Researcher: A methionine flanked by two prolines marks this site, on a loop of a BON domain-containing protein from Caldilinea.

The target is: MKIPFIGKSLQNFADDRLQAVARQALAADPMIPDADVFTVESAKGVIQLRGVVHSEAEKRRIETVIANALQTTGLKFERIANELRVVS

The starting antibody Fv is: VH: EVKLVESGGDLVKPGGSLKLSCAASGFTFKDFGFSWVRQTPDKRLEWVATIKRRGGNTYYPDSVKGRFTISRDNAKNTLYLQIDSLKSEDTAIYFCARDGSLITLDYWGQGTSVTVSS VL: DIVMTQSPATLSVTPGDRVSLSCRASQTDDWGVHWYQQKSHESPRLLIKFASQLESGIPSRFSGSGSGSDFTLSINSVEPEDVGVYYCQNAQDIPITFGGGTKLEIK

Backbone model:
Amino acid sequence: MKIPFIGKSLQNFADDRLQAVARQALAADPMIPDADVFTVESAKGVIQLRGVVHSEAEKRRIETVIANALQTTGLKFERIANELRVVS
Amino acid sequence: EVKLVESGGDLVKPGGSLKLSCAASGFTFKDFGFSWVRQTPDKRLEWVATIKRRGGNTYYPDSVKGRFTISRDNAKNTLYLQIDSLKSEDTAIYFCARDGSLITLDYWGQGTSVTVSS
Amino acid sequence: DIVMTQSPATLSVTPGDRVSLSCRASQTDDWGVHWYQQKSHESPRLLIKFASQLESGIPSRFSGSGSGSDFTLSINSVEPEDVGVYYCQNAQDIPITFGGGTKLEIK
């Protein structure tokens, strides 16, 4: 091999586990609407959140709940991409 | 106009059961979660149940857990509260309320009265 | 459980007065509290959400403030129709808890 793989951007993420942890954390929070109405997917360590929420507080809580759950697991991830759209 | 109308309150003896109903109109029922909140004779408000949109997620305080069951029928736009093993401390006016974000109770019904007396 | 403590229990005022109602949470509430008004023989009505956001259709004389564990509902010029009981509600976690209420009266 002339140049070895640059380990820095190579993914080694458990995307299926990241996704499952994030979805379970939302389902467990009694203050958040049903998790199955949001899109929660992980690819290359990016947990992407999409869907409609009804306040900025709800948008922030969803991200916080996921971040705390992931931090508790110690699973490696890149970031949470919060693309939830606030509608009144 | 959002409207919630409770019914089914009655005078019952301890150990009895009731099923309360809440008929909803003026909005898309299936898009919202709901809560039951009761007001005791001393005017205190006490949350007793929450149900999310799809009906699979329900929550209760320890004081009623195992005795109260919240449910919903999205086809009939109706919320229910089954209250079993009634105790004198369950005497209250029971309100249904629509859940907004982080359980902001943005619309309330008029309430239905439950009296538990021997 | 988060205990919501409201004071005073009763507030007697003259129309036109500025009043403040206190709500203290036993634990920090990161999302703010919600405030409800209940007039005699009526169900509660949402006034303020997330500590400071006025609900649609509520008169602008009502306002909310505070953060952490100390929250205030203010009425900048009380009107006779404001008579009732005011409740605060935690927004942090279940069990959902309410304060004991502040009764506002016209003297």

Modeller: That residue is Met31. Target residues take no prefix, H: and L: mark the antibody's heavy and light chains, and numbering is sequential along each. All structures and outcomes here are computed, not measured.

Researcher: H:Lys52 hydrogen-bonds to the backbone of Asp29 and Ile32, while L:Ile96 touches Met31. What does H:Lys52Leu/L:Ile96Gln do?

Modeller: Predicted affinity falls sharply, and no reliable pose emerges. Leucine cannot donate lysine's hydrogen bonds, and polar glutamine may suit methionine poorly.

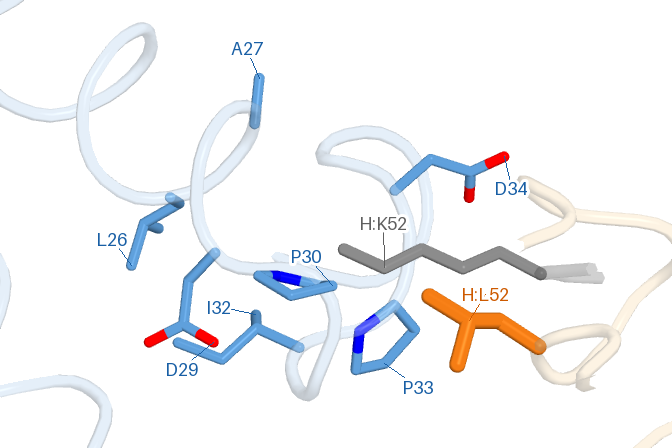
H:Lys52Leu beside Asp29 and Ile32, with the old side chain gray, the new one orange and target residues blue. Dashes in these pictures mark polar contacts in a single prediction; only those that persist from model to model count as bonds in the text.

Researcher: And H:Ser101His/H:Ile103Val, in CDR-H3? The serine hydrogen-bonds to Ser55 and Glu58; the isoleucine meets Met31.

Modeller: Predicted affinity is lower. Histidine bonds to His54 instead, and valine still reaches Met31, so losing the serine's bonds may be the cost.

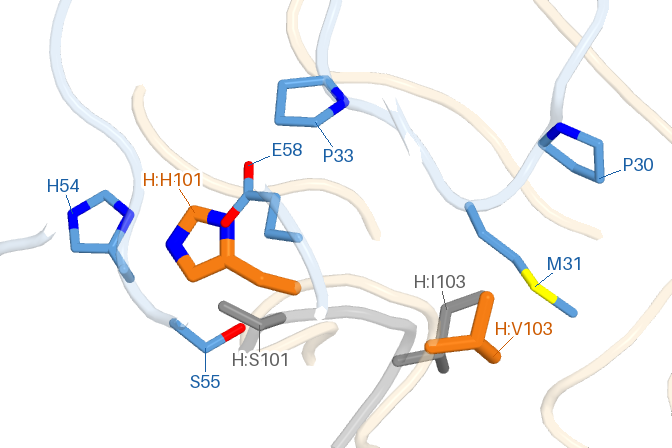
H:Ser101His/H:Ile103Val with Met31, His54, Ser55 and Glu58.

Researcher: What about H:Gly33Gln/H:Tyr59Trp/H:Leu102Phe/L:Gln92Tyr? The glycine has no stable contact, the tyrosine touches Pro30, the leucine lies against Met31, Ala57 and Arg61, and the glutamine's backbone bonds to Arg61.

Modeller: Predicted affinity rises, making this the parent for subsequent variants. H:Gln33 bonds to Pro30's backbone, H:Trp59 adds Ala28, and H:Phe102 adds Glu58 and a backbone-to-backbone bond with Met31. L:Tyr92 keeps the Arg61 bond. Fuller coverage of the loop probably helps, though no single mutation can be credited.

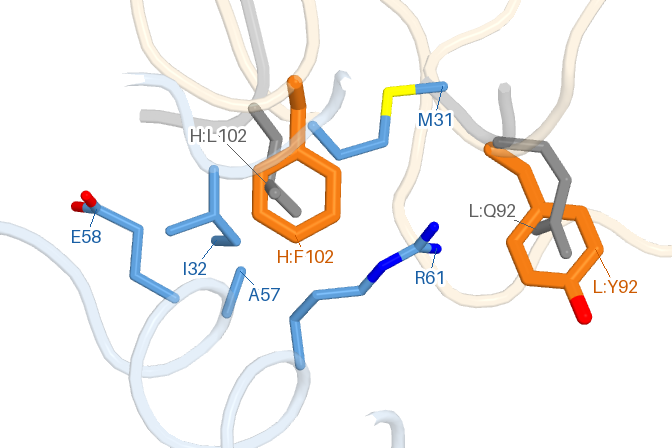
H:Leu102Phe/L:Gln92Tyr with Met31, Ala57, Glu58 and Arg61.

Researcher: H:Phe102Leu/H:Ile103Phe/L:Asp93Val changes two Met31 contacts and an aspartate that only grazes it. How does it fare?

Modeller: Predicted affinity falls. Leucine keeps the same partners, H:Phe103 adds Pro30, and valine stays peripheral, so the contacts offer no clear explanation.

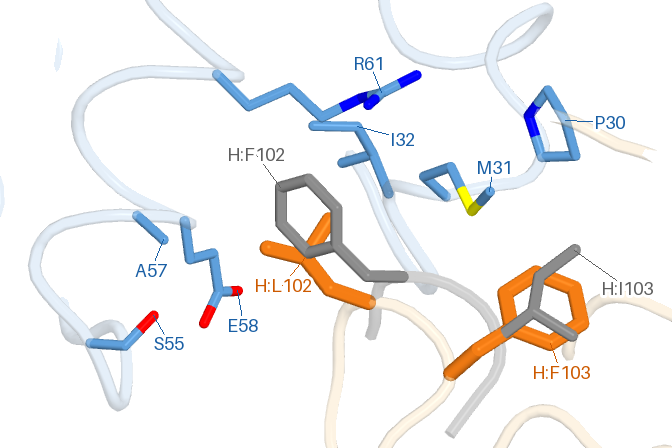
H:Phe102Leu/H:Ile103Phe near Pro30, Met31 and Glu58.

Researcher: Consider H:Gln33Ile/H:Arg53Tyr/H:Phe102Tyr. The glutamine bonds to Pro30, the arginine forms salt bridges with Asp34 and Asp36, and the phenylalanine spans Met31 and the helix carrying Ala57.

Modeller: Predicted affinity is much lower. H:Tyr102 gains a bond to Ala57's backbone, but H:Ile33 only brushes the loop and H:Tyr53 rests uncharged against Pro33 and Asp34. The lost polar interactions probably outweigh the gain.

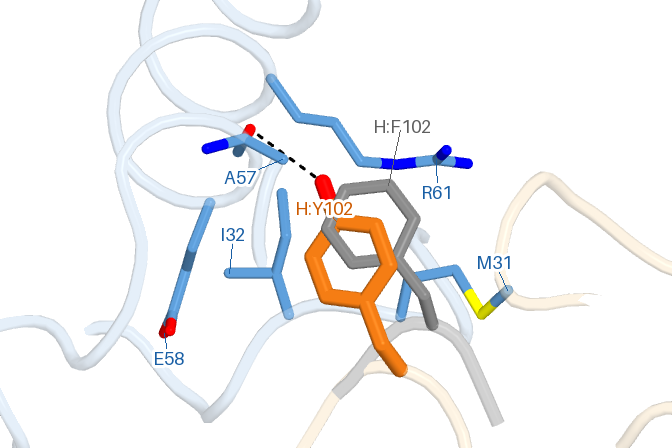
H:Phe102Tyr with Met31, Ala57 and Arg61.

Researcher: And H:Arg53Glu/H:Asn57Glu/H:Ser101Ala/H:Phe102Val? Besides that arginine and phenylalanine, it replaces an asparagine skimming Ala27 and Ala28 and the serine against Glu58.

Modeller: Predicted affinity falls steeply, leaving no dependable pose. The target's aspartates plausibly repel the new glutamates, and the smaller side chains may leave gaps.

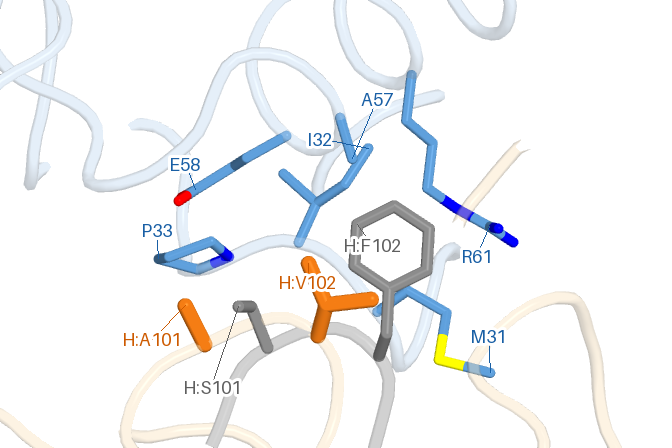
H:Ser101Ala/H:Phe102Val near Met31, Pro33 and Glu58.

Researcher: H:Asn57Lys/L:Gly32Phe alters the same asparagine and a CDR-L1 glycine without a regular partner. What happens?

Modeller: Predicted affinity is far lower. Lysine finds no lasting contact. Phenylalanine reaches Ser55 and Ala57, but neighbouring L:Trp31 loses Ala57 and Arg61, which suggests crowding.

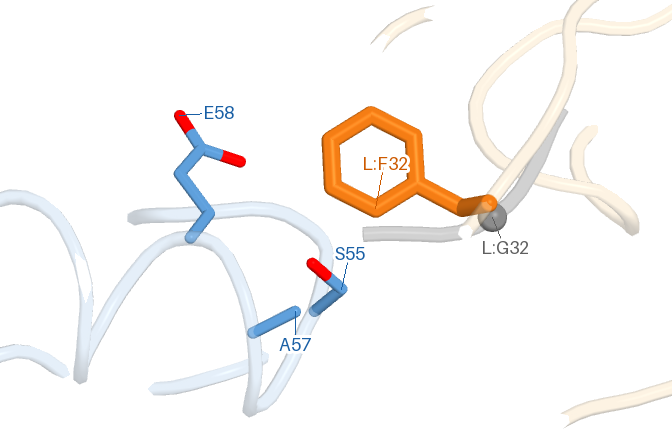
L:Gly32Phe by Ser55 and Ala57, with the parent overlaid on the new pose.

Researcher: What of H:Gly100Tyr/H:Ser101Asn/H:Phe102Trp? The glycine grazes Pro33, the serine meets Glu58, and the phenylalanine bridges Met31 and the helix.

Modeller: There is a large fall in predicted affinity. Tyrosine reaches His54, asparagine bonds to Glu58, and tryptophan keeps the old partners. However, H:Gln33 loses Pro33 and H:Arg53 loses Asp34, so the extra bulk may dislodge other loops.

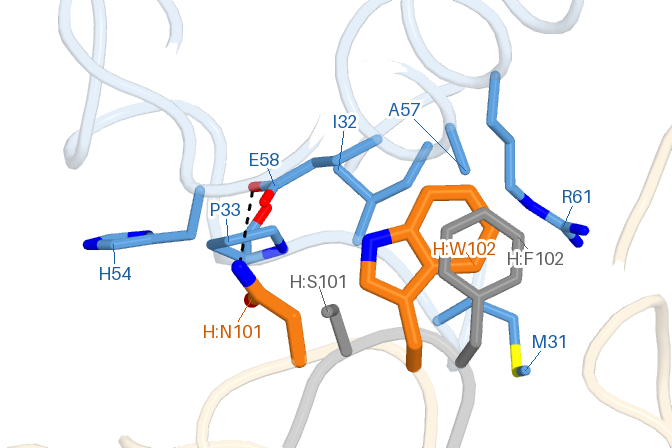
H:Ser101Asn/H:Phe102Trp with Met31, Pro33 and Glu58.

Researcher: In H:Asp31Lys/L:Trp31Ser, the aspartate hardly reaches Asp34, whereas the tryptophan covers Ala57, Arg60 and Arg61. The result?

Modeller: Predicted affinity is higher, and this becomes the parent. The lysine has no steady partner and the serine only brushes Ala57, but L:Asp30 gains a salt bridge with Arg60 and H:Ser101 regains its Glu58 bond. The benefit may come through those contacts, or from less negative charge near Asp34.

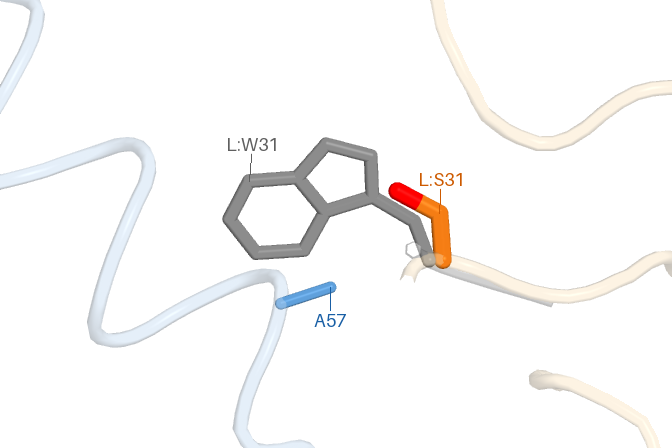
L:Trp31Ser by Ala57, with the earlier binder overlaid on the new pose.

Researcher: How about H:Trp59Tyr/H:Ile103Ala, where tryptophan lies against Ala28 and Pro30, and isoleucine against Met31?

Modeller: Predicted affinity is about unchanged, so the parent stays. Tyrosine keeps Pro30 and bonds to Ala28's backbone, while alanine nearly loses Met31. The effects may cancel, or both may be small.

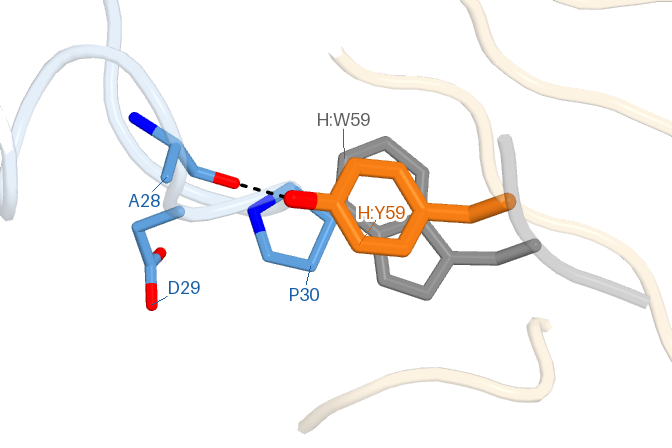
H:Trp59Tyr beside Ala28, Asp29 and Pro30.

Researcher: H:Gly100Leu/H:Ser101Arg/H:Phe102Leu/H:Ile103Glu rewrites the stretch that skims Pro33, bonds to Glu58 and covers Met31 and the helix. What follows?

Modeller: Predicted affinity falls a long way. Arginine forms a salt bridge with Glu58, but H:Leu102 lacks the Ala57 and Arg61 contacts, and glutamate puts a charge against Met31. Both changes probably hurt.

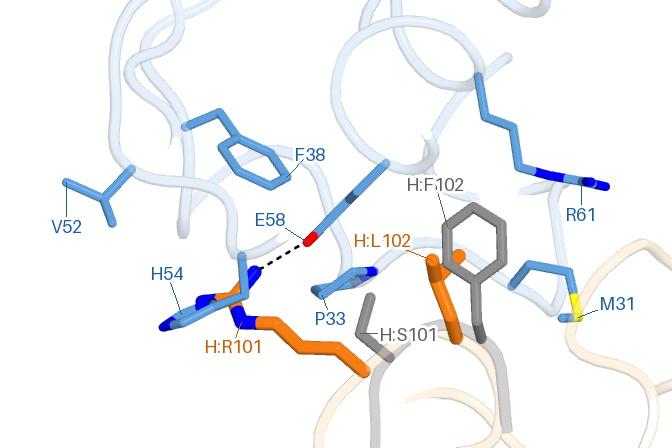
H:Ser101Arg/H:Phe102Leu among Met31, His54, Glu58 and Arg61.

Researcher: And H:Ile103Phe/L:Ile94Met? These isoleucines contact Met31 and Pro30, respectively.

Modeller: Predicted affinity holds roughly level, and the parent is kept. Phenylalanine adds Pro30 and methionine retains it, but light-chain salt bridges to Arg60 and Arg61 disappear, perhaps offsetting the extra packing.

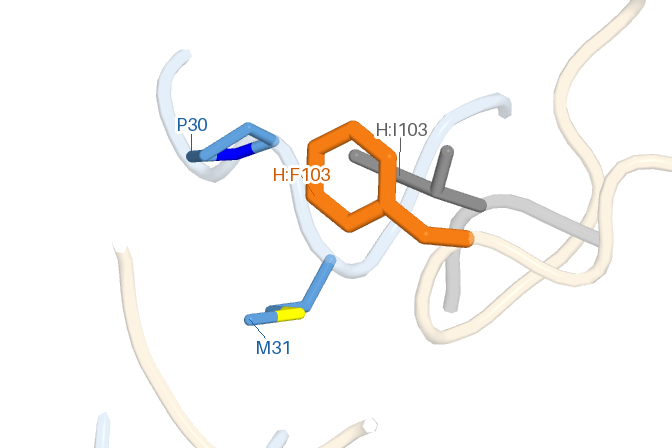
H:Ile103Phe with Pro30 and Met31.

Researcher: Take H:Gln33Ala/H:Lys52Ile/H:Phe102Trp/L:Gln53Leu. All four original residues bond to target backbone, the heavy-chain ones around the Met31 loop and L:Gln53 at His54.

Modeller: Predicted affinity is far lower, with no trustworthy pose. Stripping out three hydrogen-bonding side chains is a likely cause.

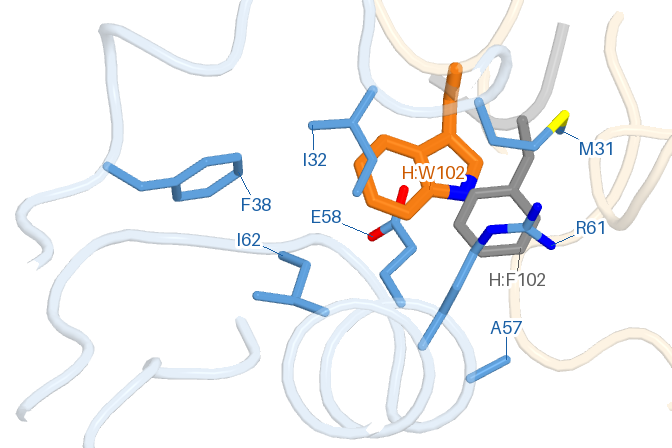
H:Phe102Trp among Met31, Ala57, Glu58 and Arg61.

Researcher: What about H:Lys52Phe/H:Ser101Gln? In this parent, the lysine bonds to the backbone of Ala27, Asp29 and Ile32, and the serine to Glu58.

Modeller: Predicted affinity falls heavily, and the pose is uncertain. A lysine tip can serve several backbone carbonyls, which a phenyl ring cannot, though the glutamine may also contribute.

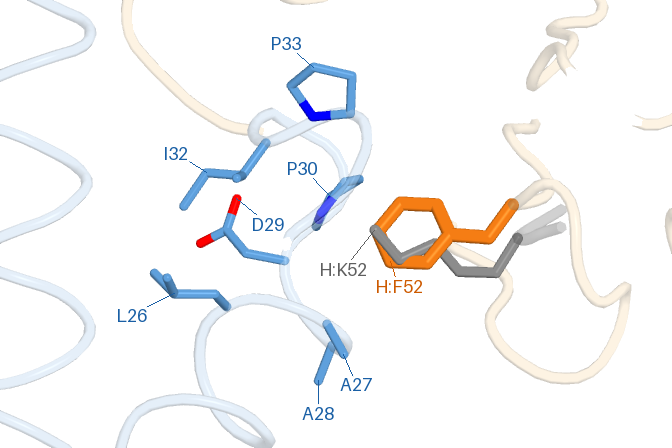
H:Lys52Phe near Ala27, Asp29 and Ile32.

Researcher: H:Trp59Tyr/H:Gly100Leu/L:Ile94Leu changes two Pro30 contacts and the glycine grazing Pro33. How does it compare?

Modeller: Predicted affinity is lower. Tyrosine bonds to Ala28's backbone and L:Leu94 keeps Pro30. H:Leu100 finds no stable partner and H:Gln33 loses Pro33, hinting that replacing the glycine disturbs its surroundings.

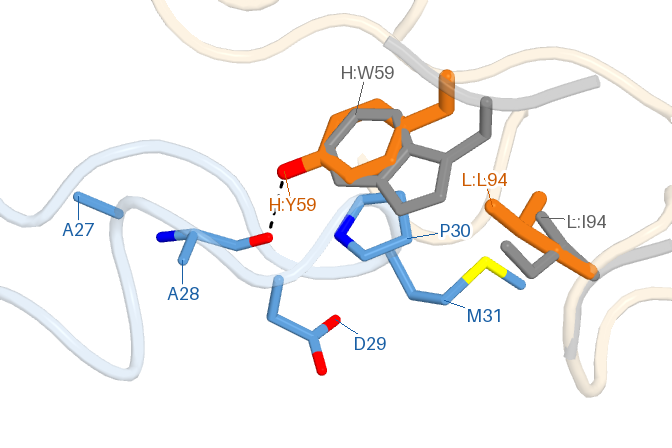
H:Trp59Tyr/L:Ile94Leu near Ala27, Ala28 and Pro30.

Researcher: And H:Trp59Tyr/L:Ile94Leu/L:Ile96Val, changing those Pro30 contacts plus an isoleucine against Met31?

Modeller: Predicted affinity rises, giving a new parent. Tyrosine again bonds to Ala28, and L:Leu94 now touches both Pro30 and Met31 as valine withdraws. Since the previous variant shares two mutations, the difference presumably lies in keeping H:Gly100, shortening L:Ile96, or both.

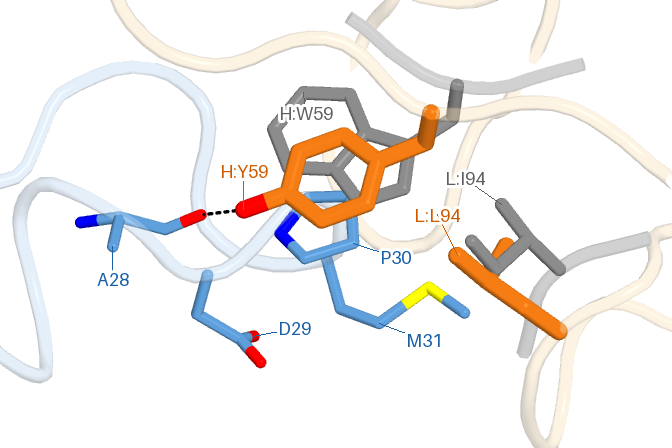
H:Trp59Tyr/L:Ile94Leu with Ala28, Pro30 and Met31.

Researcher: What does H:Tyr59Trp/H:Ile103Trp/L:Phe50His/L:Gln53Pro do? The tyrosine holds Ala28 and Pro30, the isoleucine meets Met31, the phenylalanine covers Ser55, Ala57 and Glu58, and the glutamine bonds to His54.

Modeller: Predicted affinity is much lower. Both tryptophans contact the loop, but the Ala28 and His54 bonds vanish and histidine keeps only Ser55. Those losses probably dominate.

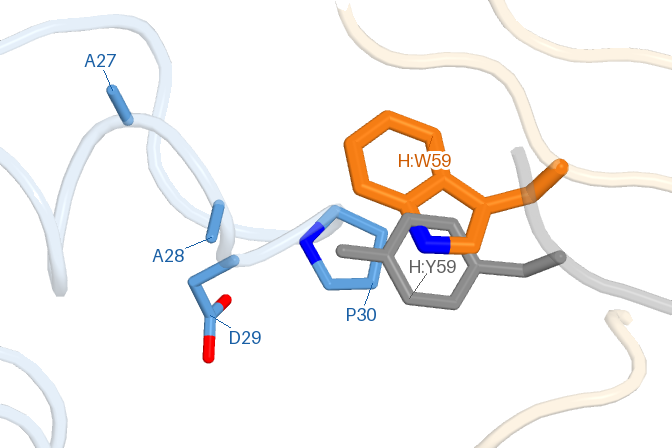
H:Tyr59Trp beside Ala28, Asp29 and Pro30.

Researcher: Which design is best overall?

Modeller: The current parent, with predicted affinity far higher than the start. It carries H:Asp31Lys/H:Gly33Gln/H:Leu102Phe/L:Trp31Ser/L:Gln92Tyr/L:Ile94Leu/L:Ile96Val, and its interface is confidently modelled.

Its sequence is: VH: EVKLVESGGDLVKPGGSLKLSCAASGFTFKKFQFSWVRQTPDKRLEWVATIKRRGGNTYYPDSVKGRFTISRDNAKNTLYLQIDSLKSEDTAIYFCARDGSFITLDYWGQGTSVTVSS VL: DIVMTQSPATLSVTPGDRVSLSCRASQTDDSGVHWYQQKSHESPRLLIKFASQLESGIPSRFSGSGSGSDFTLSINSVEPEDVGVYYCQNAYDLPVTFGGGTKLEIK

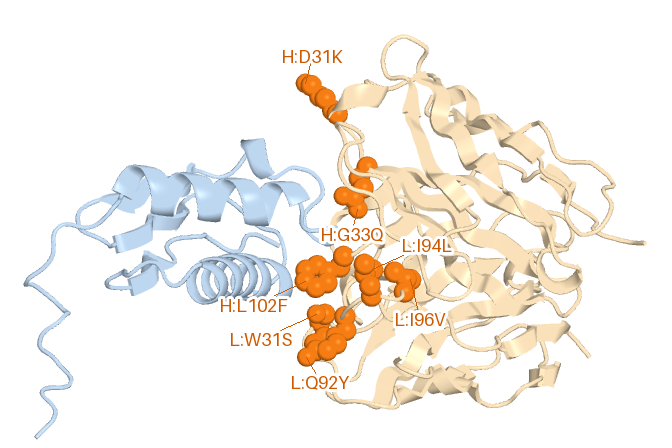
The final complex, with the target pale blue, the binder pale orange and side chains that differ from the start as orange spheres.

Researcher: So what does this target want?

Modeller: The mutations come in groups, so individual roles are inferred. The predictions favor hydrogen-bond donors facing the backbone around Met31: H:Lys52, H:Gln33 and H:Tyr59. They favor hydrophobic cover too, with H:Phe102 between Met31 and the helix and L:Leu94 over Pro30 and Met31, while H:Ile103 tolerates some change in size. At the edges, they prefer positive H:Arg53 at Asp34 and Asp36, small polar H:Ser101 at Glu58, aromatic L:Phe50 by Ala57 and polar L:Gln53 at His54. They disfavor nonpolar replacements for H:Lys52, acidic groups facing the aspartates or Met31, and bulk in place of H:Gly100 or L:Gly32.